The target was Increased recombination centers protein 19 from Kluyveromyces.

Target sequence: MVLIKSRKSIVTATNVCINSSSKFYLTEEQVQSLGDKEFLTASYRRFLRMRQFISKRQMVKESYTTYLRYKFKIEDFELKRSKLLSVSGMSAMDFRSSVQKSLCFLIKAFSISDAYSKDMIDDSHKCKKIIKNLLTVDYHRNRIINRSSNMYQYYRKDFTFFTDGQNIGLKQFEENLMRLNECLGTRL

Starting minibinder sequence: SPAGYSESEVQQLISESANSNAVLLRAIARERLRARGSTSEEEYERILASLKKEYREVMGGKDSDLD

Structure prediction before any mutation:
């Protein structure tokens, strides 16, 4: 049953479908032609717009916003990649394309069309679980790190120091996520 | 180089990343216990139960994710 229909989205009792021509996406012109500052601003706004589709729960919205700020302002993605994957050199990914693909991954996680096959719906649900796992890890690490004023940045940058066996699940998740980024061209 | 991942390997990575909830919550519980300087298994279990409740109530997760 369609509850709300607009040019940007269709809302049913169980699903939201985001129109591919909507303001939630980065256009190819925006990826290729914007100045660096304008590109980052446009990208950040699009990720922020997704907040409402990720959850109606305020704590999840805040966790997501905190994670976005970390990704845009603090994370050294290439250093993290090199440490987690034990590689040298830069990724082959174009930065702007990786941001666009990350946004598409997020939209796929929270947008389901009535025309989707069962396989496409299952894929969307898996992407959604990955995003929720990201937010869960980040939320809890923030709470641990905030007991020590400098641990937040160090802890995230030193994922390779999960050596005591009790944190193997966190290490495995972060390694798998970085390998997935390599495969999909994302920077989640 | 971008070479090296088959479609089946990509699907395995997606599935493992999606289905890691229970492992993640156990790992987070251990990290919290460690941060408190504790080795108490009772305290670990209380932390884990709290994390599972928070996952359901705050993150909107399903109980089936935690098995």

Every structure and outcome below reflects a prediction model's view of the interface, not a laboratory measurement.

The first step was A18W, in the binder's first helix. The alanine had rested against target K126 and K129, with a backbone hydrogen bond to N133. The substitution was predicted to reduce affinity sharply, and the starting design remained the parent sequence. The model could no longer place the binder reliably, suggesting that the site had no room for an indole ring.

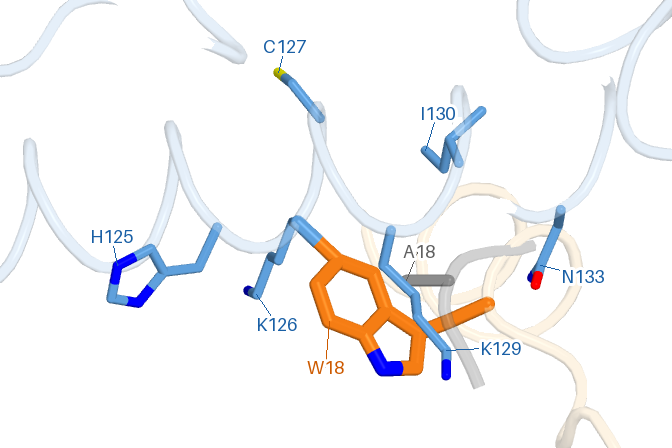
A18W beside target K126, K129, I130 and N133, with the old side chain in gray, the new one in orange and target residues in blue. Only one of the repeated predictions is pictured each time, with dashes for its possible hydrogen bonds; the text follows the consensus of the predictions, so the two can differ.

The next step combined S17Q/E54S. Binder S17 had touched target I130 and made a backbone hydrogen bond to N133, while E54, in the second helix, had hydrogen-bonded to target Y139 and formed a salt bridge with R143. The takeaway was that predicted binding held steady, so neither substitution was kept. Q17 additionally reached target F173 and N176, whereas S54 made no lasting contact. A gain at one site may have offset a loss at the other.

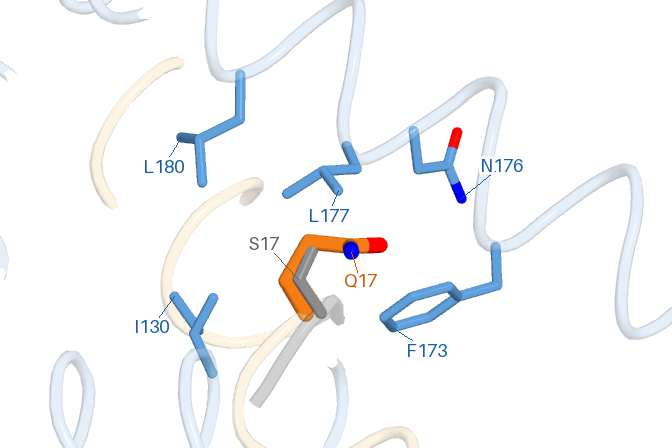
S17Q with target I130, F173 and N176.

L24I altered a first-helix leucine that had lain against target N133, V137, L170 and F173. The variant was a better predicted binder than the parent sequence and replaced it. Isoleucine kept all those neighbors except L170, which binder I28 picked up, and binder S20 lost its hydrogen bond to target N133. These small shifts did not clearly explain the gain.

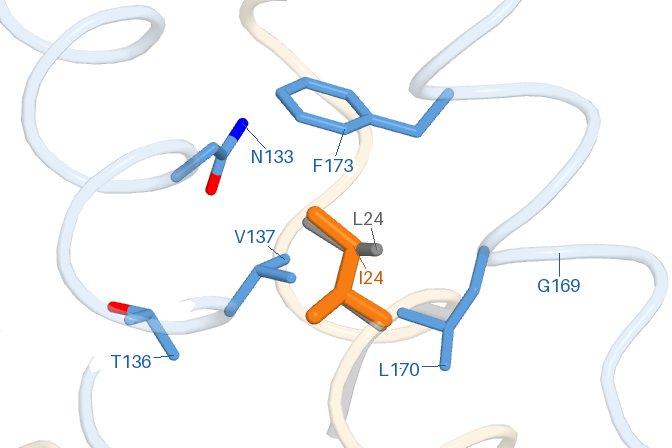
L24I among target N133, V137, L170 and F173.

In L13N/E57Q, binder L13 in the first helix had leaned on target N176, R179 and L180, and binder E57 in the second had made a backbone hydrogen bond to target R57. According to the model, the pair likely had little effect on binding, and it was set aside. The binder nevertheless sat differently, with N13 hydrogen-bonded to target H140 and Q57 disengaged. Removing a hydrophobic anchor may have allowed the move, so the similar outcome did not show that the original interface tolerated asparagine.

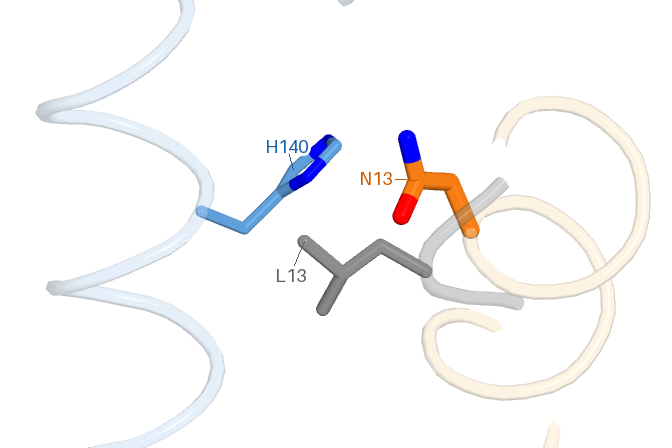
L13N near target H140, with the old binder superimposed on the new pose.

Q11L/R34Y changed two first-helix residues: Q11, which had no consistent target partner, and R34, which had formed a salt bridge with target D164. This variant was one to drop, with far weaker predicted binding. No dependable binding arrangement emerged. Loss of the charge pair was a plausible cause, although the new leucine could also have contributed.

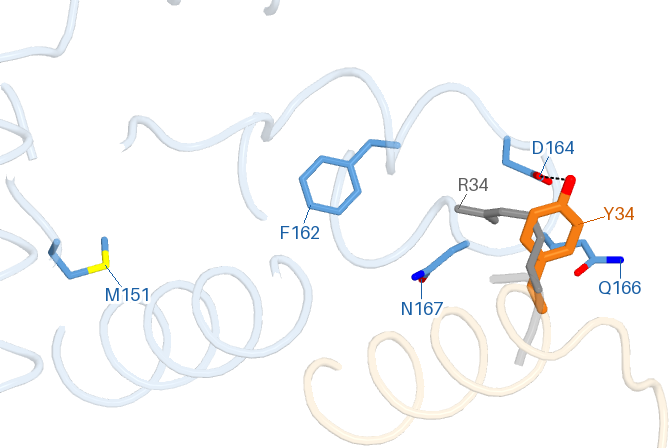
R34Y with target F162, D164, Q166 and N167.

A18Q/I24V enlarged the binder alanine beside target K126, K129 and N133 and shortened the isoleucine against target N133, V137 and F173. Its computed effect on binding was to weaken it greatly, and the parent sequence stood. The model found no convincing placement for the binder. Crowding at position 18 would agree with the tryptophan result, but the valine's share could not be separated.

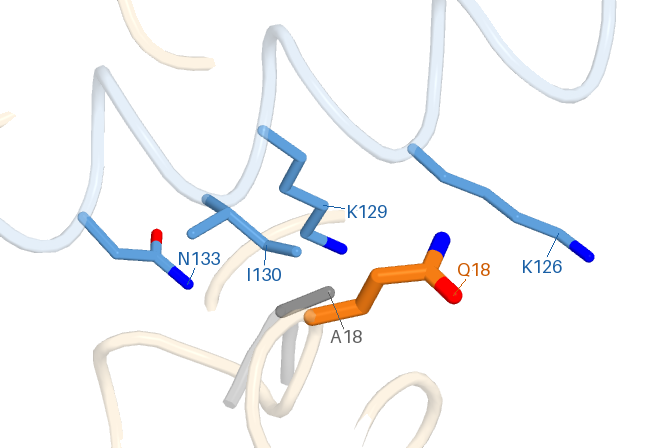
A18Q beside target K126, K129, I130 and N133.

S17M/R36E replaced the first-helix serine next to target I130 and N133, along with an arginine in the same helix that had no stable contact. The substitutions were predicted to enhance affinity, and both entered the parent sequence. M17 kept the backbone bond to target N133 and extended across I130, F173, N176, L177 and L180, while E36 stayed off the interface. A long, flexible, nonpolar side chain probably suited this largely hydrophobic patch better than serine or glutamine, though the charge reversal may also have mattered.

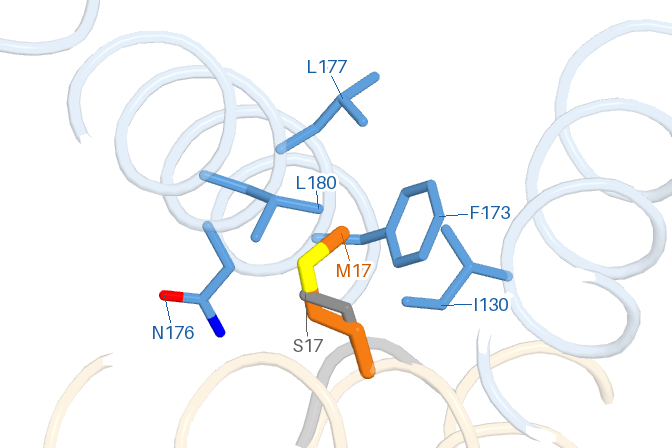
S17M with target I130, F173, N176, L177 and L180.

I24N put an amide where the binder's isoleucine had met target N133, V137 and F173. The upshot was that modelled binding stayed about level, and isoleucine was retained. N24 still touched V137 and F173, and hydrogen bonds shifted: binder A18 and R32 gained bonds to target N133 and H140, respectively, while binder N21 lost its bond to N133. These adjustments may have compensated for the reduced hydrophobicity.

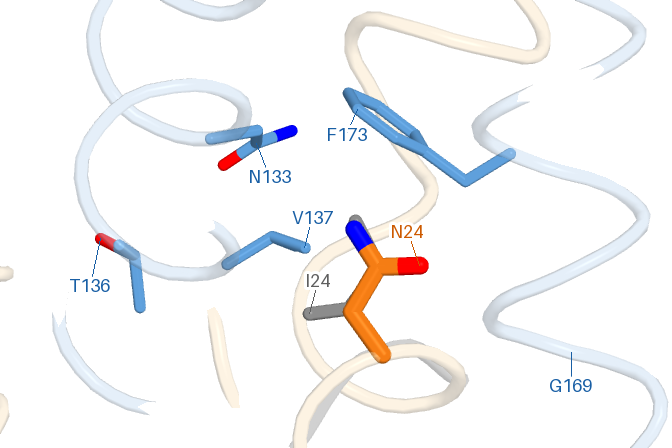
I24N among target N133, V137 and F173.

S20T/N21T changed neighbors in the first helix. S20 had only grazed target N133 and F173, and N21 had hydrogen-bonded to N133. In the prediction, this variant was a better binder than the parent sequence, and it was carried forward. T20 settled against F173, and T21 preserved the hydrogen bond. Threonine offers both a methyl group and a hydroxyl, which may have suited this mixed surface, but neither substitution was tested alone.

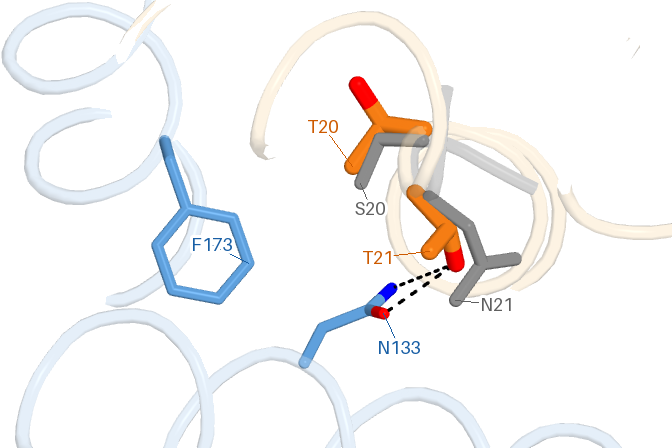
S20T/N21T with target N133 and F173.

V10T/I24L replaced the first-helix valine touching target C183 and restored leucine opposite target N133, V137 and F173. The model indicated that binding was likely unaffected, and the pair was not adopted. T10 touched both C183 and target L184, while L24 had the same partners as isoleucine. The earlier advantage of isoleucine may have depended on its surroundings, or been masked here by V10T.

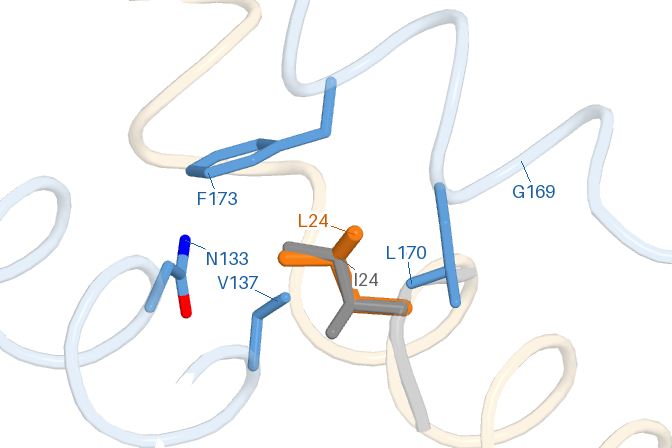
I24L with target N133, V137, L170 and F173.

In A3S/M59W, the binder's loop residue A3 had brushed target E182, and its second-helix M59 had contacted target V60 and K132, with a backbone hydrogen bond to the latter. The variant brought no predicted gain or loss in binding and was left behind. S3 had no regular partner. W59 kept the backbone bond and spread over the target's own M59, V60, L135, T136 and Y139. The contacts did not reveal why this wider footprint failed to help.

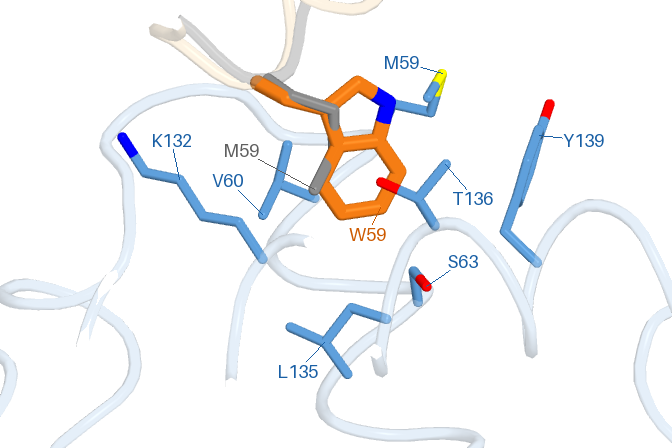
Binder M59W with target M59, V60, K132, L135, T136 and Y139.

E31Y/E54M replaced a glutamate in each binder helix: E31 had rested on target I144, and E54 had paired with target R143. Their expected effect on binding was to leave it much as it was, so both glutamates stayed. Y31 reached target F161 and N167 as well as I144, and M54 met target M59 and Y139. The added packing may simply have balanced the lost salt bridge.

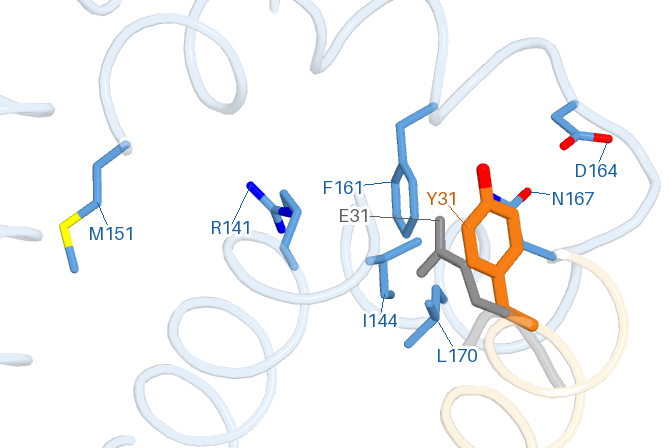
E31Y near target I144, F161 and N167.

L51M/G60Y changed a second-helix leucine lying on target H140 and a loop glycine whose backbone had hydrogen-bonded to target K132. The substitutions were roughly neutral for predicted affinity and were not retained. Y60 lay along target K129 and K132 and hydrogen-bonded to N133, T136 and the K132 backbone. However, M51 disengaged and binder D65 lost its salt bridge to target K129, possibly cancelling any benefit.

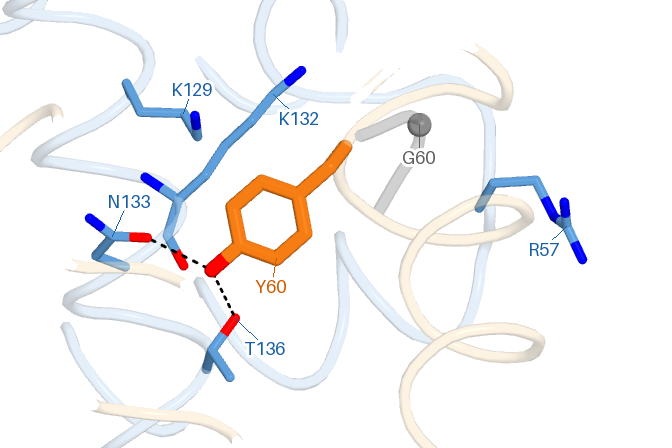
G60Y with target K129, K132, N133 and T136.

E16Y replaced a first-helix glutamate that had only skimmed target N176. The takeaway was that computed binding held steady, leaving the parent sequence unchanged. Tyrosine made equally faint contact, suggesting that this position lay too near the edge of the interface to make use of a ring.

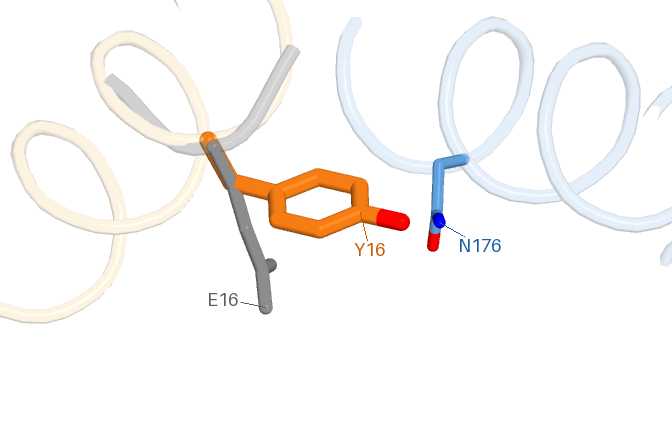
E16Y beside target N176.

A18L placed a branched hydrophobic side chain where the binder's alanine had met target K126 and K129. The variant was a much worse predicted binder than the parent sequence and was discarded. Leucine still touched both lysines and added a backbone hydrogen bond to K129, but binder S15 lost its hydrogen bond to K126. Together with the tryptophan and glutamine variants, this suggested a size limit at position 18, whatever the polarity.

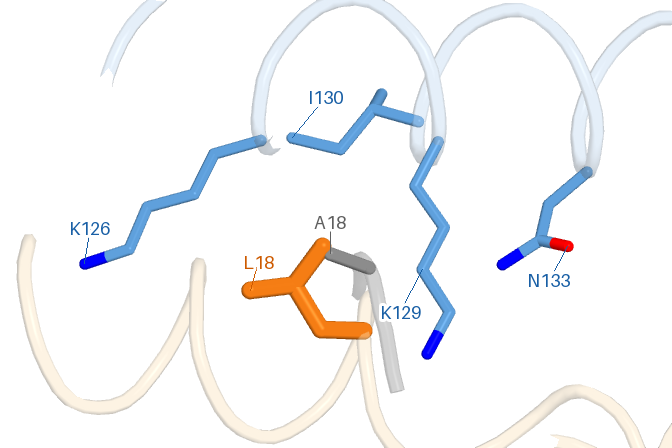
A18L beside target K126, K129, I130 and N133.

A27M/I28M altered adjacent first-helix residues, with A27 having touched target G169 and L170, and I28 target T136 and H140. By the model's account, the pair likely diminished binding severely, and it was rejected. M27 kept only G169, while M28 added target V137 and L170. Binder E31 and R32 both lost contact with target I144. A long side chain facing the target's glycine may have wedged the helices apart.

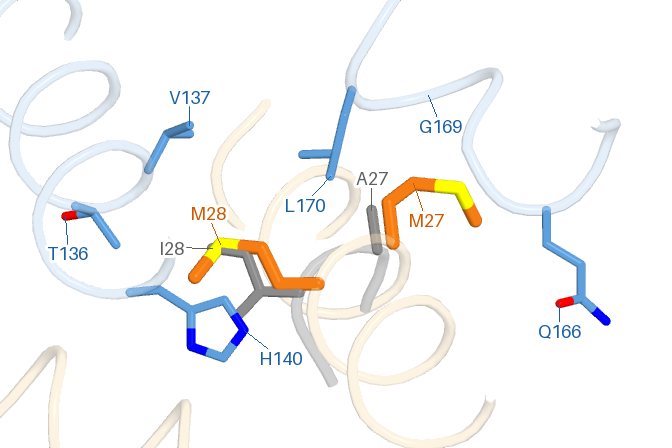
A27M/I28M with target T136, V137, H140, G169 and L170.

I24L/I28M replaced two binder isoleucines, the first against target N133, V137 and F173 and the second against T136 and H140. The variant offered neither gain nor loss in predicted binding, so the parent sequence stood. L24 kept the same partners, and M28 again added target V137 and L170. Because M28 was tolerated here, A27M was the likelier cause of the preceding decline, although it was never tested alone.

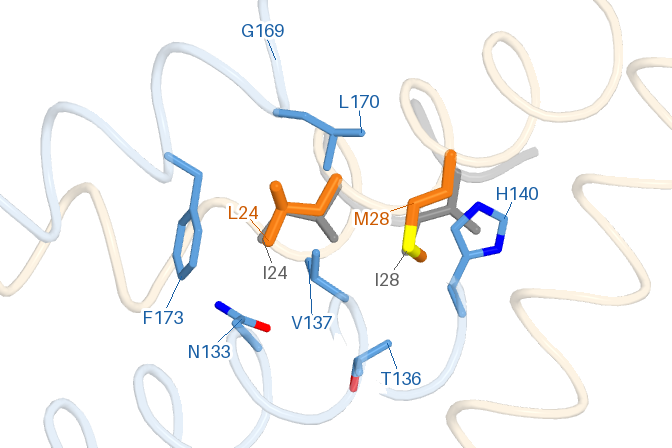
I24L/I28M with target N133, T136, V137, H140, L170 and F173.

The best design overall carried S17M/S20T/N21T/L24I/R36E. It was predicted to bind far better than the starting design, and its interface was modelled with confidence.

Final sequence: SPAGYSESEVQQLISEMANTTAVILRAIARERLRAEGSTSEEEYERILASLKKEYREVMGGKDSDLD

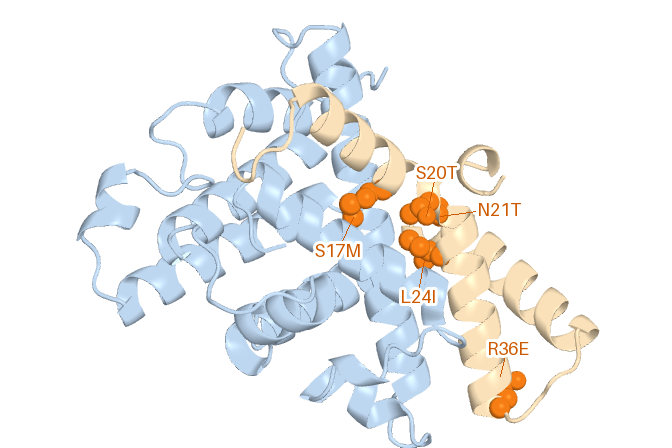
The whole final complex, with the target in pale blue, the binder in pale orange and the side chains that differ from the start as orange spheres.

Taken together, the predictions favored a binder whose first helix laid nonpolar side chains along the target: L13 against target L180, M17 across the patch around I130, F173 and L177, and I24 against V137 and F173, although position 24 also tolerated leucine and asparagine. Between them, they favored threonines at 20 and 21, one packing against target F173 and the other hydrogen-bonding to N133. Binder I28 and E31 extended the interface toward target H140 and I144, while the second helix and following loop supplied contacts that larger hydrophobic residues did not improve. The clearest preference was for keeping alanine at binder position 18. More tentatively, since the evidence came from paired substitutions, the predictions disfavored bulk at position 27, exchanging R34 for tyrosine alongside Q11L, and making L13 polar if the pose was to be preserved.